Designing a nanobody against an Enterococcus DNA methyltransferase

The starting design is a nanobody modelled against a helix and neighboring strands of a SAM-dependent DNA methyltransferase from Enterococcus. The structures and binding effects described here are plausible estimates from computation, not measurements.

Target: MLTSKIVNDLLGVDDSYKAPESLLEKMLDNEERIKLFDEFLKIEQELDRDWFVDHFQEEHSERKRFNQDFTPLPMAELLNKLAGNSRTYFESAAGSGGLLISAWDQNRAEACEHKFDSRAYWYQVEELSDRAVPFLIFNMAIRGMNGVILHGDSLERTFKEVYFIRNDSTEFLKYSEVFVMPKTEIIMAEFGIKKFI

Starting nanobody: EVQLVESGGGQVETGGSLRLSCQASGSTSDIVIMAWFRQRPGKEREFVATILVEIGPPTYGSSVKGRFTISRDNAKSTVYLQMNSLKPEDTAVYYCYALMFTGESWGQGTQVTVSS

Numbering is sequential along each chain, and all substitutions are in the nanobody. Its framework and CDR loops cover the target helix at Ile186, Ala189 and Glu190. CDR2 also reaches target Trp122, while CDR1 and CDR3 meet target Phe164 and Arg166. Each trial is compared with the working design, the best so far.

Q: In CDR2, Leu52 rests against target Trp122 and Glu190, and Pro57 grazes target Phe90 and Glu190. What do L52Y and P57L do?

A: They are expected to hurt. Tyr52 hydrogen-bonds to target Glu190 and Leu57 reaches target Thr88 and Trp122, but the nanobody moves, and its Ala35 and Phe47 leave target Ile186. That loss may outweigh the gains.

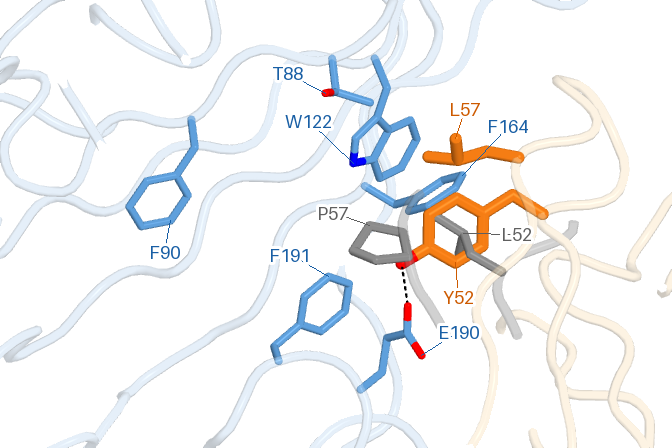
L52Y and P57L near target Trp122 and Glu190, with old side chains gray, new ones orange and target residues blue. Here and below, any dashes link polar atoms that lie close in one sampled model; the discussion ignores those that don't recur across predictions.

Q: Phe101 in CDR3 lies against target Phe164, Arg166, Phe179 and Met181. What if F101L accompanies L52Y?

A: The pair is predicted to destabilize the complex. The nanobody repositions, Tyr52 keeps only target Trp122, and Leu101 keeps only target Phe179. Leucine may be too small to span this patch.

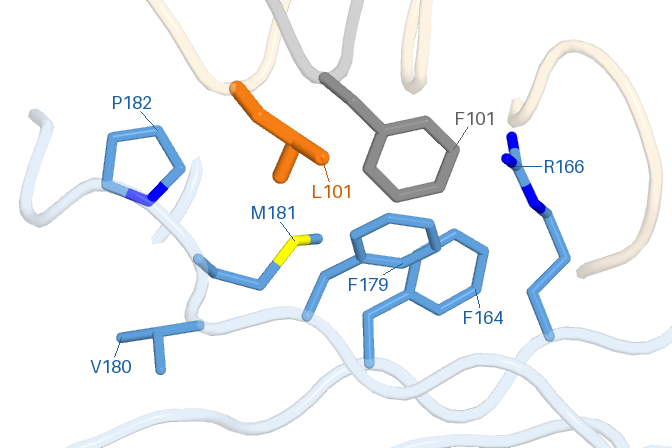
F101L with target Phe164, Arg166, Phe179 and Met181.

Q: Val32 in CDR1 touches target Phe164, and Ile51 skims target Glu190. How do V32L and I51V fare?

A: These are expected to hurt. Leu32 still meets target Phe164, but Val51 makes no lasting contact, and binder Ser29 loses its backbone hydrogen bond to target Arg166. Even conservative changes may unsettle the loops.

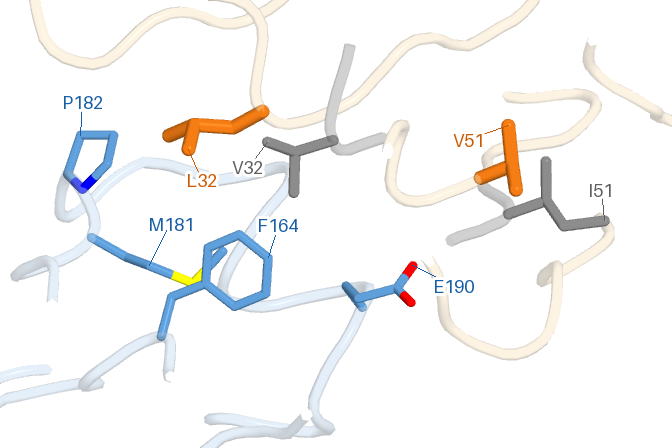
V32L and I51V with target Phe164 and Glu190.

Q: Thr50 touches target Ile186 and hydrogen-bonds to target Glu190. What follows from T50P, with F101W at the Phe164 patch?

A: The complex is predicted to be strongly destabilized, and no reliable arrangement emerges. Proline removes the hydroxyl and may distort the strand, while tryptophan may be too bulky.

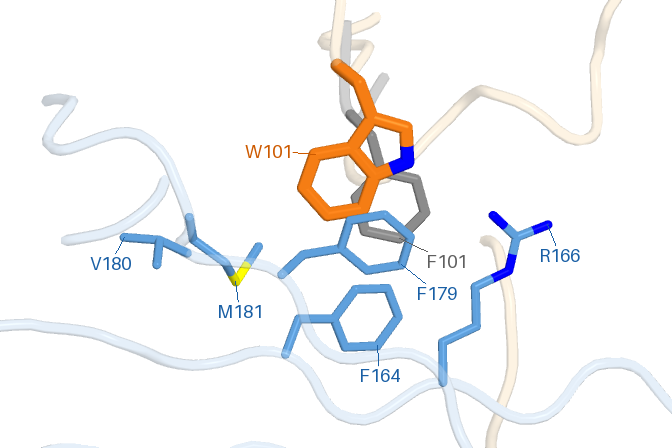
F101W with target Phe164, Arg166 and Phe179.

Q: What about T50I and I51Y, at neighboring positions that both reach target Glu190?

A: Together they are expected to hurt. Ile50 retains contact with target Ile186 and Glu190 but cannot supply the hydroxyl's hydrogen bond, and Tyr51 finds no consistent partner. The nanobody slides and loses some coverage of target Ile186, a likely cost.

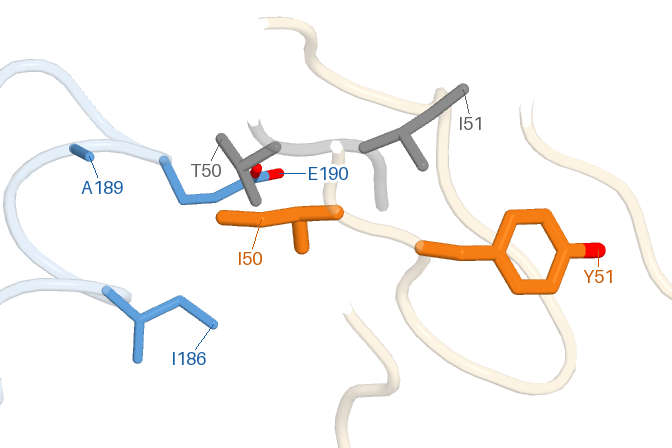
T50I and I51Y with target Ile186, Ala189 and Glu190.

Q: Thr59 sits against target Ala189. What happens with T59W, plus F101Y at the Phe164 patch?

A: This is expected to hurt badly, and the nanobody cannot be placed with confidence. Tryptophan might crowd the helix, though the two effects cannot be separated.

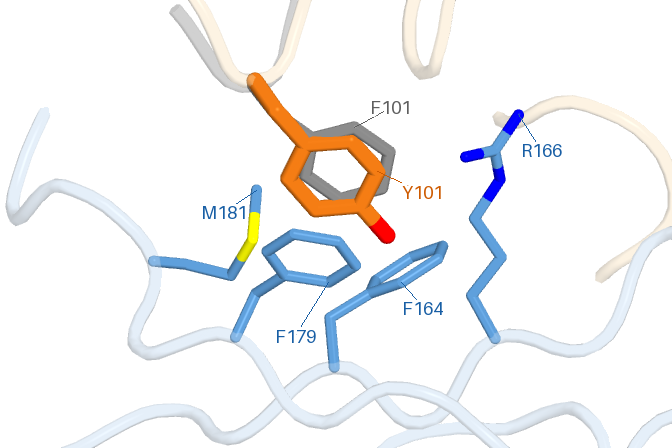
F101Y, overlaid on the earlier design's pose, with target Phe164, Arg166 and Phe179.

Q: Ile33 and Leu52 both contact target Glu190, and Leu52 also meets target Trp122. What do I33W and L52G bring?

A: They are predicted to destabilize the complex severely, leaving its geometry uncertain. Glycine strips away a hydrophobic side chain, and a large ring at position 33 may not fit.

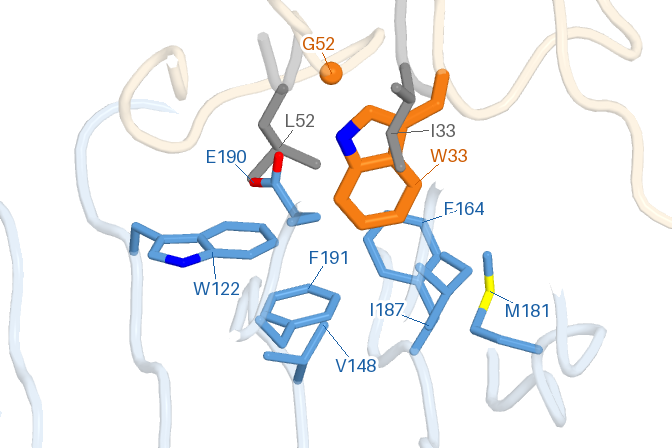
I33W and L52G with target Trp122, Phe164 and Glu190.

Q: Ile51 has just a glancing contact with target Glu190. How does I51N do alongside F101Y at the Phe164 patch?

A: The pair is expected to hurt considerably. Asn51 makes no stable contact, Tyr101 holds only target Phe179, and binder Ala35 and Phe47 lose target Ile186. Position 51 usually faces the nanobody's core, so a polar residue could undermine CDR2.

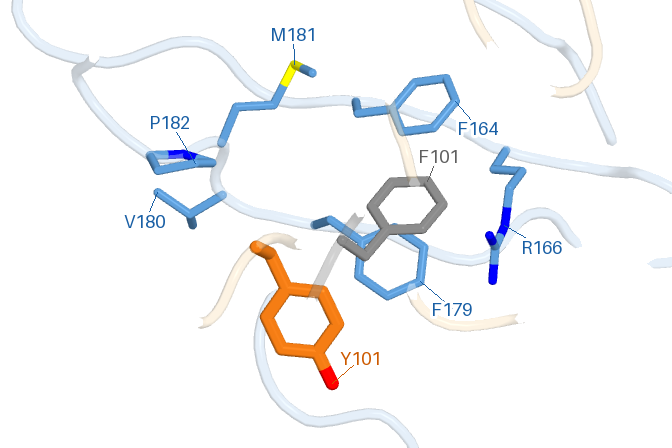
F101Y with target Phe164, Arg166, Phe179 and Met181.

Q: Val53 has no regular contact with the target. What if V53M is the partner for F101Y?

A: This is predicted to stabilize the complex, and both substitutions enter the working design. Tyr101 lies against target Phe164, Arg166 and Phe179, and binder Leu52 gains target Phe164. Met53 stays off the target, so any effect is probably indirect. Tyrosine evidently can fit, suggesting that its earlier partners caused the trouble.

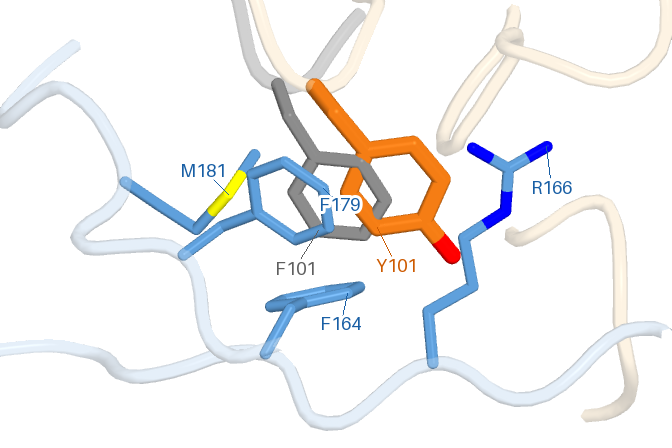
F101Y, with the old binder overlaid on the new pose, beside target Phe164, Arg166 and Phe179.

Q: Ser29's backbone hydrogen-bonds to target Arg166, which Tyr101 also touches. What comes of S29G and Y101S?

A: They are expected to hurt greatly. Gly29 preserves the backbone bond, but Ser101 retains only target Phe179, and the displaced nanobody loses contacts with target Ile186 and Ala189. The missing aromatic ring is the likelier cause.

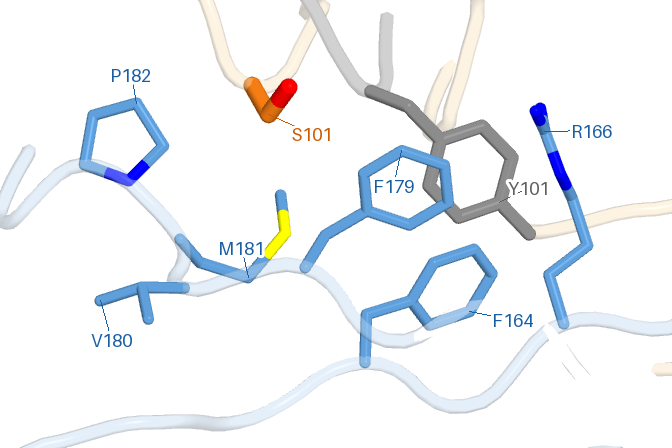
Y101S with target Phe164, Arg166 and Phe179.

Q: Ile33 touches target Ile186 and Glu190, and Tyr97 in CDR3 also meets that isoleucine. What is the effect of I33P and Y97R?

A: A large destabilization is predicted, with no trustworthy placement. Proline may disturb the backbone, and arginine puts a charge beside a hydrophobic residue.

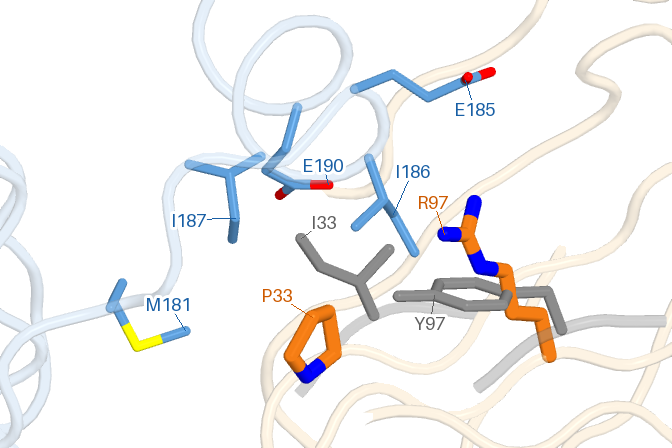
I33P and Y97R with target Ile186, Ile187 and Glu190.

Q: Thr28 makes no persistent target contact, and Pro57 brushes target Glu190. How do T28I and P57S turn out?

A: They are expected to help, and both are kept. Ile28 remains clear of the target, and Ser57 only grazes target Glu190. Binder Leu52 gains target Phe191, while Thr50 rests less against target Glu190. Replacing proline may let CDR2 settle, but the contacts do not clearly explain the gain.

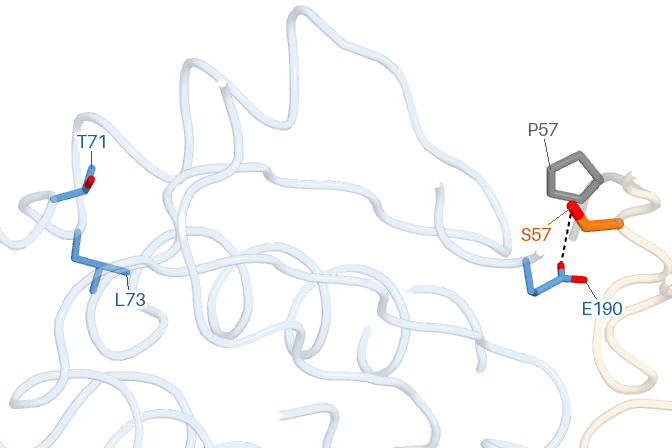
P57S with target Thr71, Leu73 and Glu190.

Q: Glu54 leans on target Trp122, and Thr102 on target Phe179. What about E54A and T102V?

A: The pair is predicted to stabilize the complex and joins the working design. Ala54 and Val102 keep the same partners. Less polar side chains may suit these aromatic surfaces, and alanine removes a charge that approached target Asp168 in some earlier variants.

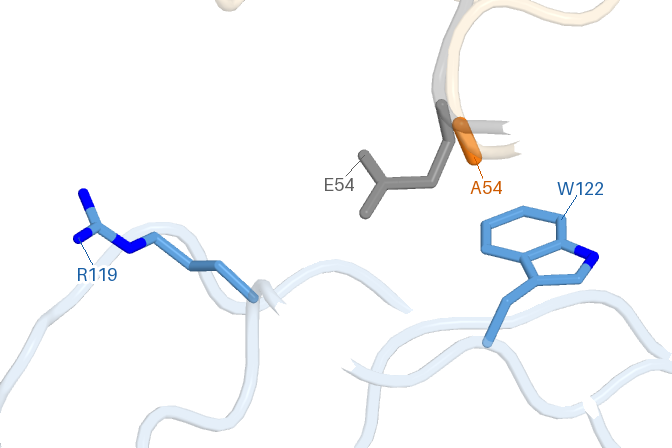
E54A with target Arg119 and Trp122.

Q: Asp30 forms a salt bridge with target Arg166, and Leu52 now nestles among target Trp122, Phe164, Glu190 and Phe191. What do D30W and L52H do?

A: They are expected to hurt sharply, and no dependable binding mode appears. Tryptophan cannot form the salt bridge, and histidine may be too polar for this largely aromatic site.

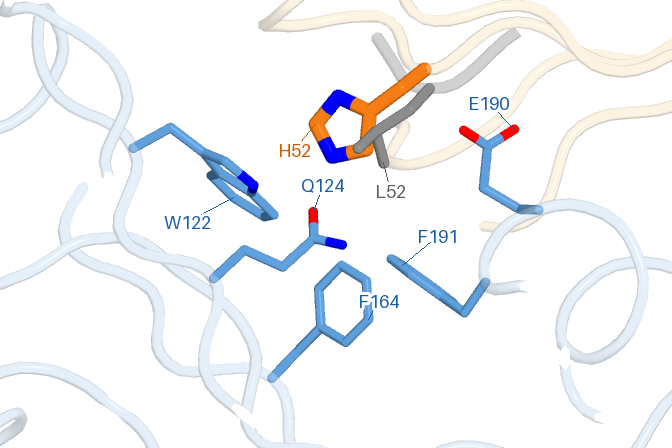
L52H, overlaid on the earlier design's pose, with target Trp122, Phe164, Glu190 and Phe191.

Q: Leu52 and Tyr101 both contact target Phe164. How does the design respond to L52R and Y101W?

A: The complex is predicted to be much less stable, with the nanobody's position unresolved. Arginine could in principle pair with target Glu190, but burying its charge may be costly, and tryptophan may overfill its patch.

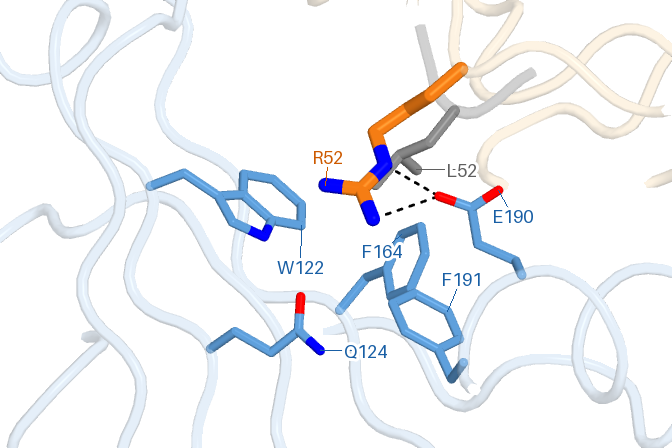
L52R with target Trp122, Phe164, Glu190 and Phe191.

Q: Thr50 touches target Ile186 and hydrogen-bonds to target Glu190, while Leu99 contacts target Met181, Pro182 and Ile187. What results from T50N and L99P?

A: These are expected to hurt heavily, and no credible docking is found. Asparagine may not reproduce threonine's fit, and proline could bend CDR3 while giving up hydrophobic contact.

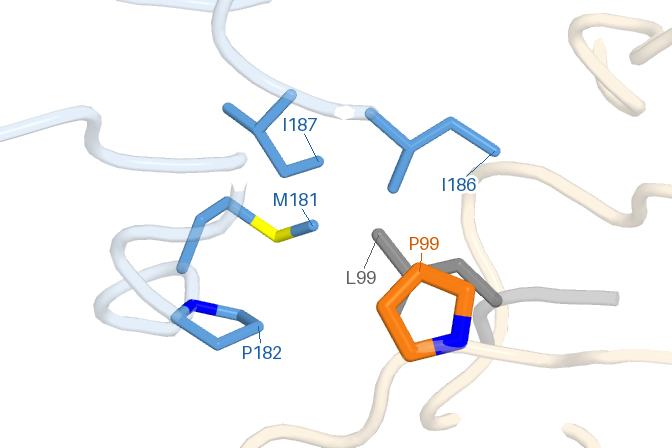
L99P with target Met181, Pro182, Ile186 and Ile187.

The best design overall carries T28I, V53M, E54A, P57S, F101Y and T102V. It is predicted to form a far more stable complex than the start, with a confidently modelled interface. The substitutions came in pairs, so none earns sole credit.

Final nanobody: EVQLVESGGGQVETGGSLRLSCQASGSISDIVIMAWFRQRPGKEREFVATILMAIGSPTYGSSVKGRFTISRDNAKSTVYLQMNSLKPEDTAVYYCYALMYVGESWGQGTQVTVSS

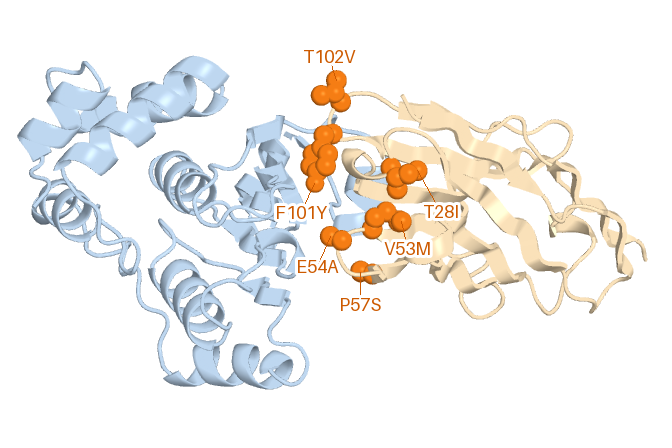
The final complex, with the target pale blue, the nanobody pale orange and substituted side chains as orange spheres.

The predictions favor hydrophobic coverage of target Ile186 by binder Ile33, Phe37, Phe47 and Tyr97, with Leu99 against target Ile187. Target Glu190 suits small hydroxyl-bearing partners, and both Thr50 and Ser57 hydrogen-bond to it in the final model. Target Arg166 takes a salt bridge from Asp30 and a backbone hydrogen bond from Ser29.

Around the target's aromatic residues, the predictions favor leucine at binder position 52, tyrosine or phenylalanine at 101, and small nonpolar side chains at 54 and 102. With the caution that every change had a partner, they argue against replacing Thr50, Ile51 or Leu52, shrinking residue 101, and introducing tryptophan or proline at the contact positions tried.